# Design review: an antibody Fv against the HicA-like protein YcfA

The target was YcfA, a predicted RNA-binding protein of the HicA-like mRNA interferase family: MCIIDMKAREVKKMLEDAGFRLARIHGSHWIYEKKGFPPIPVPDHGGKDLKPGTLNRILKMAGLK

The starting Fv was: VH: EVQLVQSGAEVKKPGASVKVSCKASGYTFLEHVVHWVRQAPGQGLEWIGGIYPKKDIKIYRRKFQGRVTMTADTSTSTVYMELSSLRSEDTAVYYCAREESSSFDYWGQGTLVTVSS VL: DVQVTQSPSSLSASVGDRVTITCRSSQSLEDIYGYEYLSWYLHKPGKAPQLLIYEVSDRASGVPDRFSGSGSGTDFTLTISSLQPEDFATYYCMQKDYTPPTFGQGTKVEIK

Predicted complex (target, then binder):
């Protein structure tokens, strides 16, 4: 199950593939930006899966859900 | 095996600059932020800044902004920290550390920088 | 900046004792996603710091199970269930929920 089992690292790659760029790092949040979209904070969780609610929020902000 | 190996001790005069290297091995260099943390004599740990080599993104603690420069050389998997306009209070052991899961899981052995007139 | 303050600043204990160190942050560490990035480090003179605990309660690889972390919000604890001779060190907590990352002032643990 791709969405439920996504790690922060995988989400970052998915955002980059969708045209977002890493603009800055603030605390433990990696801030991705793309023209026409709000800045998207991605929590750095290393090799651990993101909580499903967190993943859904990120996907919605990116227009991928 | 993850390793961070730092350059040797330095003795500097006030007003000079120092450049400390941190050579990484045993992991994918581009995928991890490397941080610099120092400890002055009798003091605790103080974060200086970090660099994400993949995108050359740098974050400096405000008090060091304007005096610190961090760079990365991907061909040698090495990070550098240069601190300029040195003062006696910059005397410290300087560590590089790899970030994983928003913590510092591997550290270099430390580099003593002594600033004295 | 978010400050983290450790208690006590130092302590003396015997081998086998249960040791508790607290770390208090100046504001809640829970981020907008509910993650808390509080970690604990062991530091011996002349050695590099060593990660013990990350994300409040997760033990780093190779760290003995006598080390445990707990807490939430502003109050966090490192516990050593049965102190060993090699546990003589200074312990630091660090928060990374907010930039800049900040360390506590340290807790020196001395073995009697």
């Amino acid at each position: 199950m791709c969405i439920i089992d996504m790690k922060a690292r995988e989400v970052k790659k998915m955002l980059e593939d969708a045209g977002f760029r890493l603009a800055r790092i603030h605390g433990s949040h990696w801030i991705y930006e793309k023209k026409g979209f709000p800045p998207i904070p991605v929590p750095d969780h290393g090799g651990k899966d993101l909580k499903p609610g967190t993943l859904n929020r990120i996907l919605k902000m990116a227009g991928l859900k | 095996e993850v390793q961070l190996v730092q350059s040797g001790a330095e003795v500097k005069k006030p007003g000079a600059s120092v450049k400390v290297s941190c050579k990484a091995s045993g992991y994918t260099f581009l995928e991890h932020v490397v941080h610099w943390v120092r400890q002055a004599p009798g003091q605790g740990l103080e974060w200086i800044g970090g660099i994400y080599p993949k995108k050359d993104i740098k974050i400096y603690r405000r008090k060091f902004q304007g005096r610190v420069t961090m760079t990365a050389d991907t061909s040698t998997s090495t990070v550098y920290m240069e601190l300029s306009s040195l003062r006696s209070e910059d005397t410290a052991v300087y560590y590089c550390a790899r970030e994983e899961s928003s913590s510092f899981d591997y550290w270099g052995q430390g580099t003593l920088v002594t600033v004295s007139s | 900046d978010v400050q983290v303050t450790q208690s006590p600043s130092s302590l003396s204990a015997s081998v086998g004792d249960r040791v508790t160190i607290t770390c208090r942050s100046s504001q809640s560490l829970e981020d907008i996603y509910g993650y808390e990035y509080l970690s604990w480090y062991l530091h011996k003179p002349g050695k590099a710091p060593q990660l013990l605990i990350y994300e409040v309660s997760d033990r780093a690889s190779g760290v003995p199970d006598r080390f445990s972390g707990s807490g939430s919000g502003t109050d966090f604890t490192l516990t050593i269930s049965s102190l060993q001779p090699e546990d003589f060190a200074t312990y630091y907590c660090m928060q990374k929920d907010y930039t800049p990352p900040t360390f506590g002032q340290g807790t020196k643990v001395e073995i009697k």

Binder residues are marked HC (heavy chain) or LC (light chain), and unmarked residues belong to the target. Numbering is sequential along each chain. All structures and outcomes here were computed, and binding was never measured.

In the starting model, the heavy chain covered a hydrophobic patch formed by Leu22, Ile25 and Trp30. CDR-L3 met the turn at Gly27 and Ser28, while CDR-H3 reached Ser28 and Asp44. CDR-L1 stretched from His29 across Pro41, Pro43 and His45 to Lys51, Thr54 and Arg57, and the acidic side chains of CDR-L2 faced Lys48. Each step was compared with the template, the best design up to that point.

## CDR-H3 and the light-chain loops

Step 1, HC K55R + HC S102W + LC G34Y, ranked far worse than the starting template. The variant could not be placed reliably, so its contacts were unknown. HC Ser102 had hydrogen-bonded to Ser28 and the Asp44 backbone, LC Gly34 had bonded to Lys51 through its own backbone, and HC Lys55 had only grazed Glu16 and Leu22. Aromatic rings at two small positions may have crowded the interface, but no single replacement could be blamed.

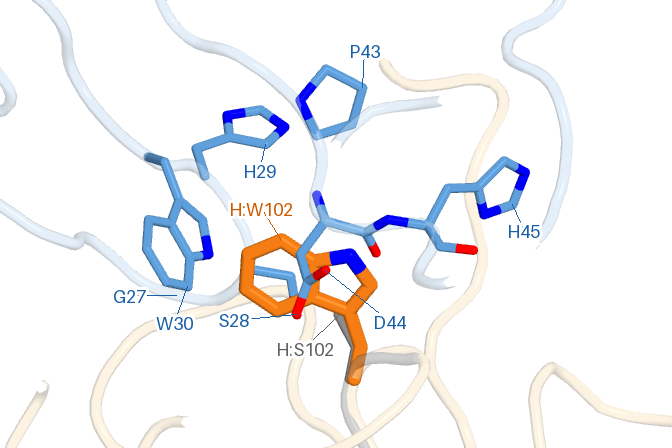
HC S102W, laid onto the template's pose near Ser28 and Asp44, with the old side chain gray, the new one orange and target residues blue. Throughout, dashed lines are the polar contacts of just the one model drawn; the description keeps to bonds found in a majority of the models.

In step 2, LC K96L was predicted to diminish binding and was dropped. LC Lys96, in CDR-L3, had hydrogen-bonded to the Gly27 backbone and used its own backbone to hold Ser28. No dependable model of the variant emerged, but a leucine side chain cannot donate a hydrogen bond, which probably loosened the hold on this turn.

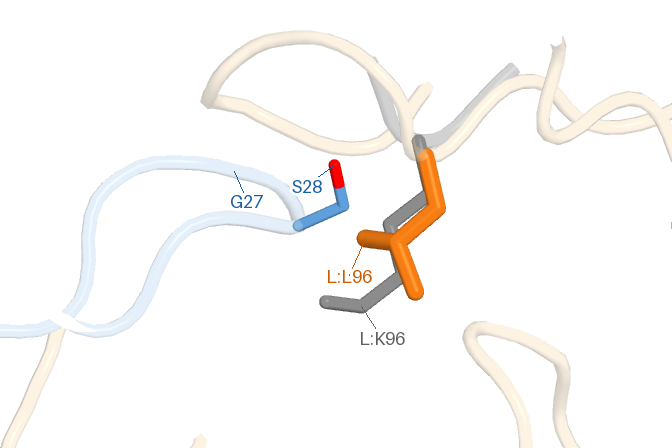
LC K96L beside Gly27 and Ser28.

Step 3 combined LC G34E + LC Y35W + LC Y54D and scored below the template. LC Tyr35 had lain against Pro43, His45 and Lys51, next to the backbone bond from LC Gly34 to Lys51, while the framework residue LC Tyr54 had just brushed Lys48. The new binding mode was uncertain and the three effects could not be separated. None of the replacements was kept.

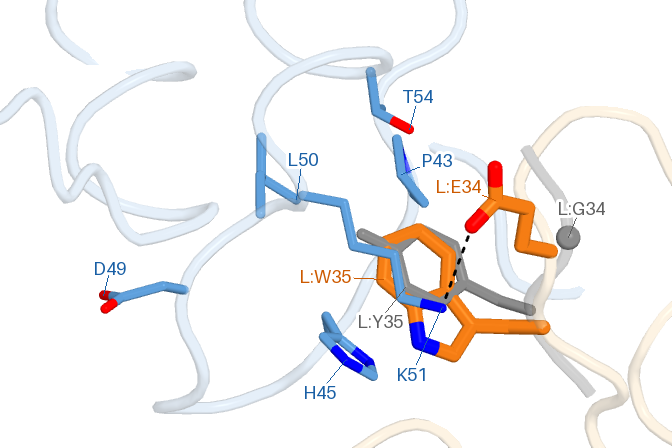
LC G34E + LC Y35W near Pro43, His45 and Lys51.

## CDR-L3 at the Gly27 turn

With LC T99E in step 4, predicted binding was far stronger, and the variant became the template. Glutamate kept the hydrogen bond that threonine had made to the Gly27 backbone. Elsewhere, HC Ser102 rearranged its bonding to Asp44, and LC Tyr37 came to rest against that residue. A longer, acidic side chain may suit the neighbourhood of His26, although the contacts did not explain so large a gain.

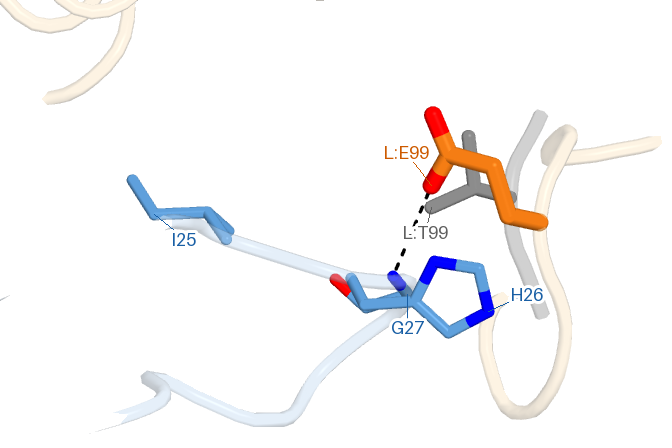
LC T99E alongside Ile25, His26 and Gly27.

LC D97T, in step 5, ranked about level with the template and was not adopted. Aspartate had scarcely reached Gly27 and Ser28, whereas threonine bonded to Ser28 through its backbone. HC Ser102 and LC Lys96 both gave up hydrogen bonding to Ser28 in exchange, so the gains and losses may have cancelled.

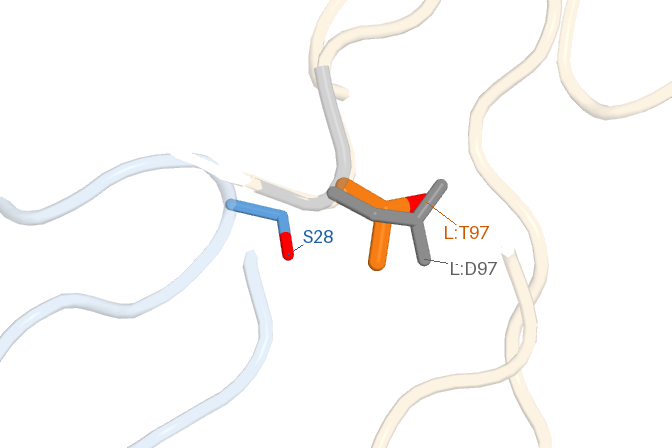
LC D97T next to Ser28.

## CDR-L1 along the His45 loop

Step 6, LC Y37A, was expected to reduce affinity, and the tyrosine stayed. Its ring had rested on Ser28 and Asp44, with a hydrogen bond to the Asp44 backbone. Alanine made only marginal contact with Ser28, and bonds to that serine from HC Ser102 and LC Lys96 also lapsed. The ring therefore seemed both to fill space and to steady its neighbours.

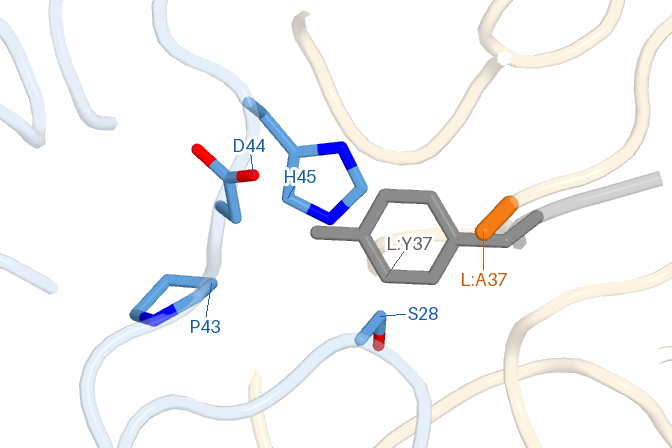
LC Y37A with Ser28, Pro43, Asp44 and His45.

In step 7, LC Y35D was predicted to boost binding and joined LC T99E in the template. Tyrosine had covered Pro43, His45 and Lys51 and bonded to the Lys51 backbone. Aspartate instead formed a salt bridge with Lys51 and hydrogen-bonded to His45 while still lying against it. LC Tyr37 also shifted its hydrogen bond from Asp44 to His45. A compact negative charge apparently suited this basic stretch better than an aromatic ring.

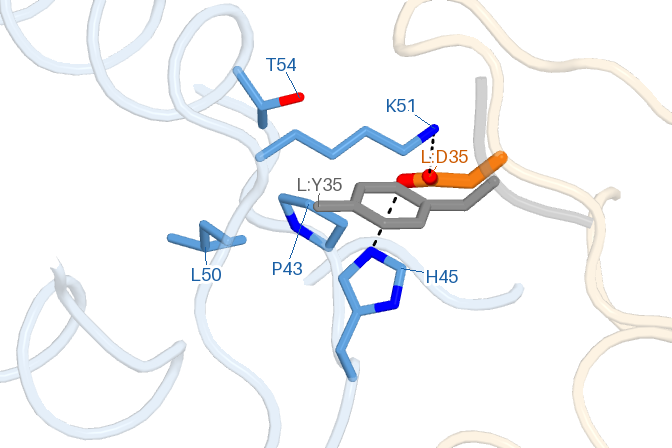
LC Y35D among Pro43, His45 and Lys51.

## CDR-H2 and CDR-L3 from Leu22 to Trp30

HC K55Y, in step 8, ranked worse than the new template and was set aside. Where lysine had hardly touched the target, tyrosine hydrogen-bonded to Glu16 and leaned on Leu22. However, LC Glu99 lost the contact with His26 that it had by then acquired. That loss, or removing a positive charge near Glu16, may have outweighed the added contacts.

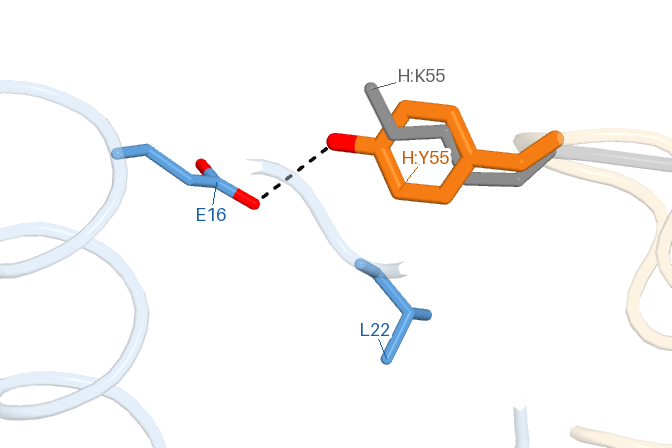
HC K55Y facing Glu16 and Leu22.

Step 9 repeated LC D97T, now with LC Asp35 present, and predicted binding was essentially unchanged. Both the old and new residues only skimmed Gly27 and Ser28. HC Ser101 gained hydrogen bonds to the backbone of His45 and Gly46 without evident benefit, and the template stood.

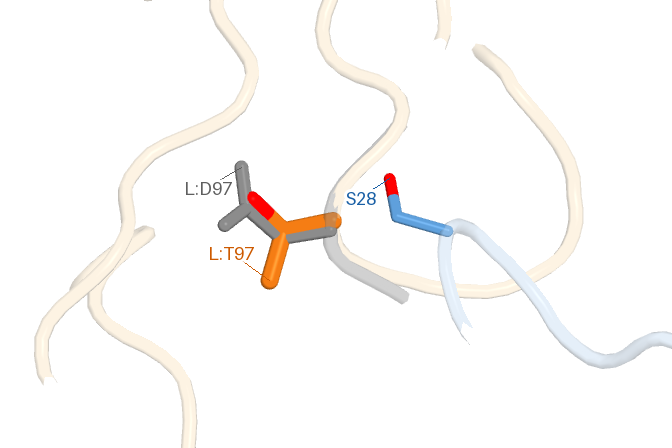
LC D97T in the vicinity of Ser28.

Step 10, HC Y52M, scored far below the template. This CDR-H2 tyrosine had spanned Leu22, Ile25 and Trp30, but methionine reached only Trp30. HC Val33 also came away from Trp30 and LC Glu99 from His26, although HC Ile57 picked up Arg24. A broad, rigid ring probably covered these strands in a way that a slender, flexible side chain could not, and the tyrosine was retained.

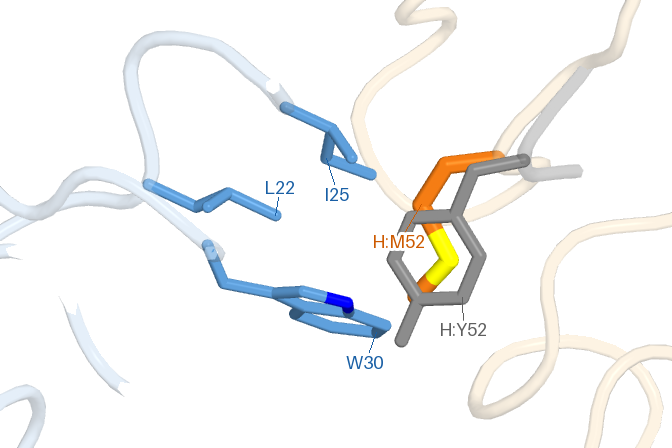
HC Y52M over Leu22, Ile25 and Trp30.

## CDR-L1 and CDR-H3 around Ser28 and His29

LC I32D made little difference to expected affinity in step 11 and was not kept. The backbone bond to Arg57 survived, but both this position and LC Asp31 stopped packing against His29. Meanwhile, HC Ser102 and LC Tyr37 adjusted their bonding to Asp44. The main chain seemed to matter more here than the hydrophobic side chain.

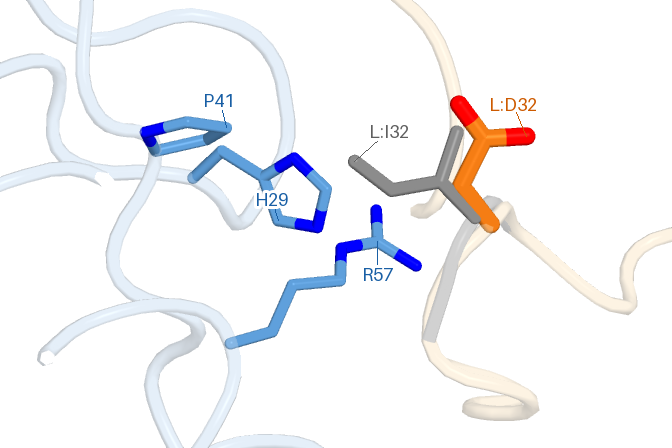
LC I32D near His29, Pro41 and Arg57.

Step 12 returned to LC Y37A, which ranked worse on this template too and was discarded. The tyrosine now lay against Ser28 and His45 and hydrogen-bonded to the latter, while alanine left only a faint contact with Ser28. The bond from LC Gly34 to Lys51 also disappeared, as did the contact of LC Ile32 with His29. The ring thus appeared useful whether its partner was Asp44 or His45.

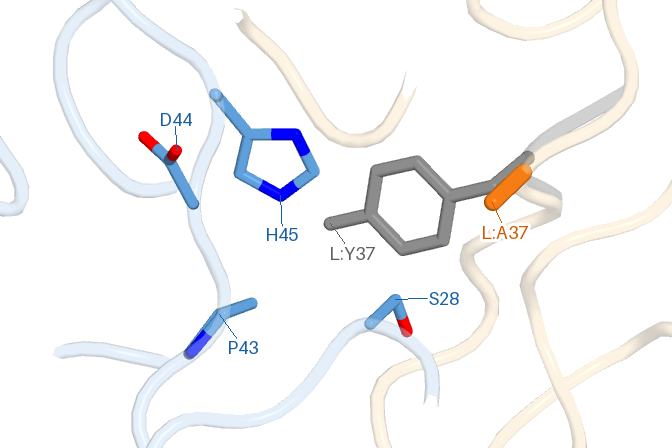
LC Y37A opposite Ser28, Asp44 and His45.

For HC S101T + HC S102L + LC Y33F, in step 13, predicted binding was far weaker, and the template was unchanged. The model gave no trustworthy placement. HC Ser101 had skirted the loop from Asp44 to Gly47, HC Ser102 had bonded to Ser28 and Asp44, and LC Tyr33 had bonded to the Pro41 backbone. Lost hydroxyl groups or extra bulk in CDR-H3 could have been responsible, and this step alone could not distinguish them.

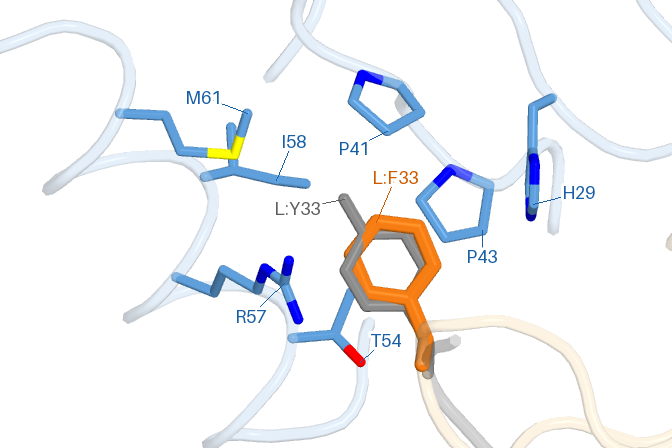
LC Y33F amid His29, Pro41, Pro43, Thr54 and Arg57.

Step 14, HC S102N + LC I32T + LC D97T, scored above the template, and all three replacements were carried forward. HC Asn102 kept the bond to the Asp44 backbone and packed against Ser28 instead of bonding to it. LC Thr32 left His29 but still held Arg57 through its backbone, and the LC Thr97 backbone engaged Ser28. In addition, HC Ser101 settled against His45 and bonded to its backbone, and HC Glu99 no longer sat close to the like charge of Asp44. Because LC D97T alone had been neutral, a better-seated CDR-H3 was a plausible explanation, but HC S102N was never tested by itself.

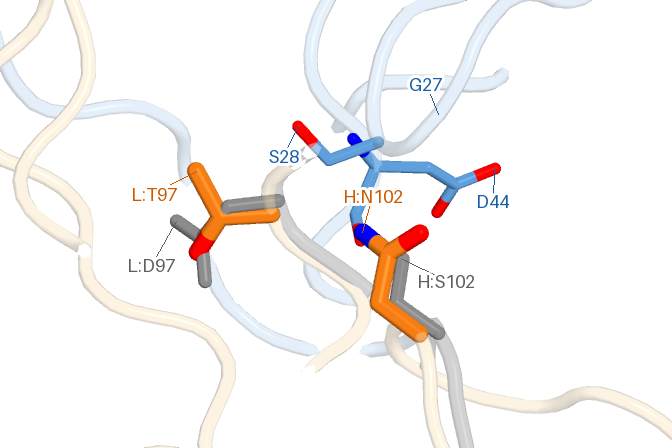
HC S102N + LC D97T around Gly27, Ser28 and Asp44.

## The light chain at His26 and Pro41

In step 15, LC E99R was expected to reduce affinity sharply and was rejected. Glutamate had rested on His26 and bonded to the Gly27 backbone, whereas the arginine variant had no well-defined pose. Since glutamate had also outranked neutral threonine, the position probably favored negative charge, though arginine's greater length may have contributed.

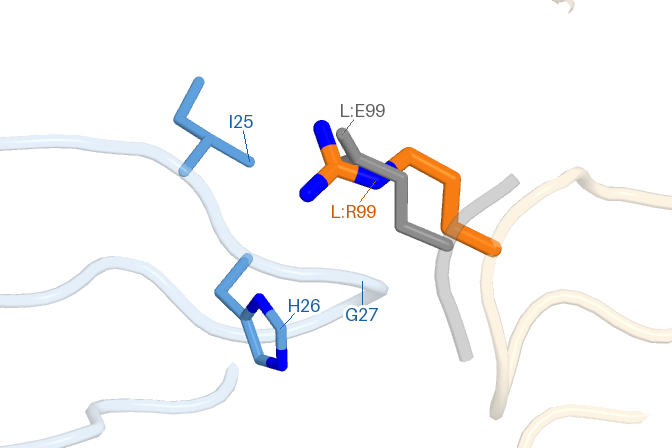
LC E99R by Ile25, His26 and Gly27.

LC Y33V + LC Y37N + LC E99T, in step 16, ranked far worse and went no further. It removed the ring that covered His29, Pro41, Pro43, Thr54 and Arg57, the ring between Ser28 and His45, and the glutamate at His26. The new contacts could not be modelled with confidence. Earlier steps suggested a cost at LC positions 37 and 99, but each replacement's share remained unknown.

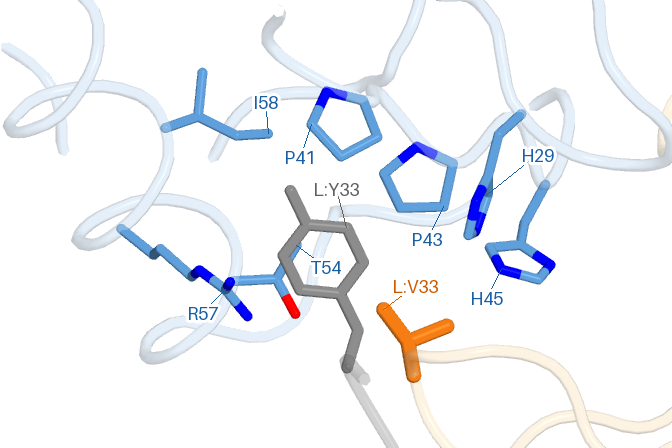
LC Y33V with His29, Pro41, Pro43, Thr54 and Arg57.

Step 17 tested LC Y33F alone and scored about the same as the template, which kept its tyrosine. Phenylalanine covered the same target residues without the hydrogen bond to Pro41. LC Asp31 lost its packing against His29, and LC Lys96 its backbone pairing with Ser28. The hydroxyl therefore looked dispensable, which pointed to the CDR-H3 replacements as the likelier cause of the drop in step 13, although the templates differed.

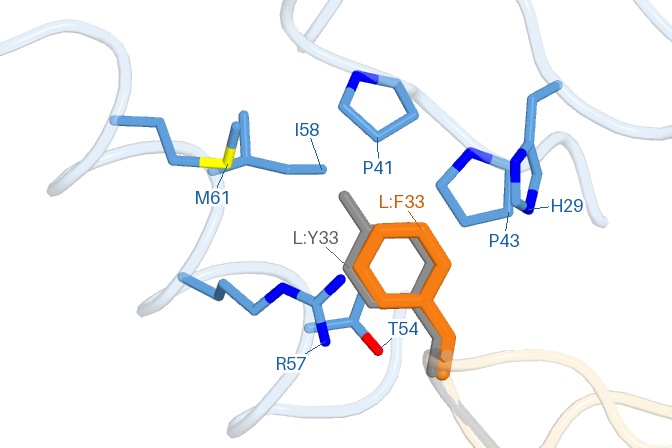
LC Y33F against Pro41, Pro43, Thr54 and Arg57.

## The whole interface

The best design was the template from step 14, carrying HC S102N + LC I32T + LC Y35D + LC D97T + LC T99E. It ranked far better than the start, and its interface was predicted with confidence.

Its sequence was: VH: EVQLVQSGAEVKKPGASVKVSCKASGYTFLEHVVHWVRQAPGQGLEWIGGIYPKKDIKIYRRKFQGRVTMTADTSTSTVYMELSSLRSEDTAVYYCAREESNSFDYWGQGTLVTVSS VL: DVQVTQSPSSLSASVGDRVTITCRSSQSLEDTYGDEYLSWYLHKPGKAPQLLIYEVSDRASGVPDRFSGSGSGTDFTLTISSLQPEDFATYYCMQKTYEPPTFGQGTKVEIK

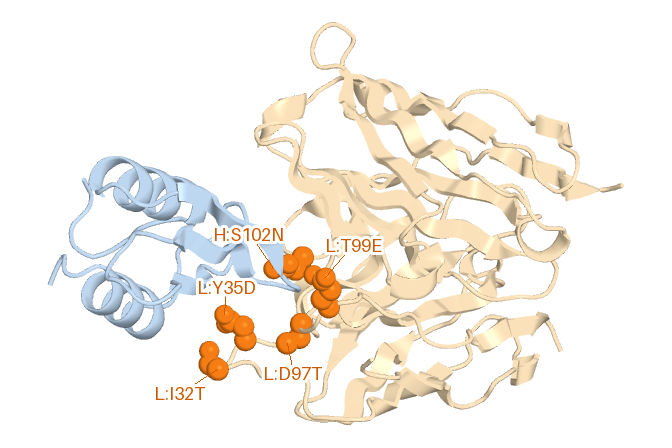
The final complex, with the target pale blue, the binder pale orange and the side chains that differ from the start as orange spheres.

The predictions favored aromatic cover on the target's exposed surfaces and acidic side chains near its histidines and lysines. Single replacements gave the clearest support to HC Tyr52 over Leu22, Ile25 and Trp30, LC Tyr37 between Ser28 and His45, LC Glu99 beside His26 and Gly27, and LC Asp35 at His45 and Lys51. LC Lys96 was preferred to leucine at the Gly27 turn, while either tyrosine or phenylalanine served at LC position 33. LC Glu55 and LC Asp58 paired with Lys48 but were never varied.

LC positions 32 and 97 tolerated the replacements tried, and HC position 102 appeared to suit a small polar residue, although it was only changed in combinations. The predictions argued against removing the rings at HC position 52 or LC position 37, placing arginine at LC position 99 or tyrosine at HC position 55, and, less certainly, putting bulky hydrophobic side chains at HC position 102.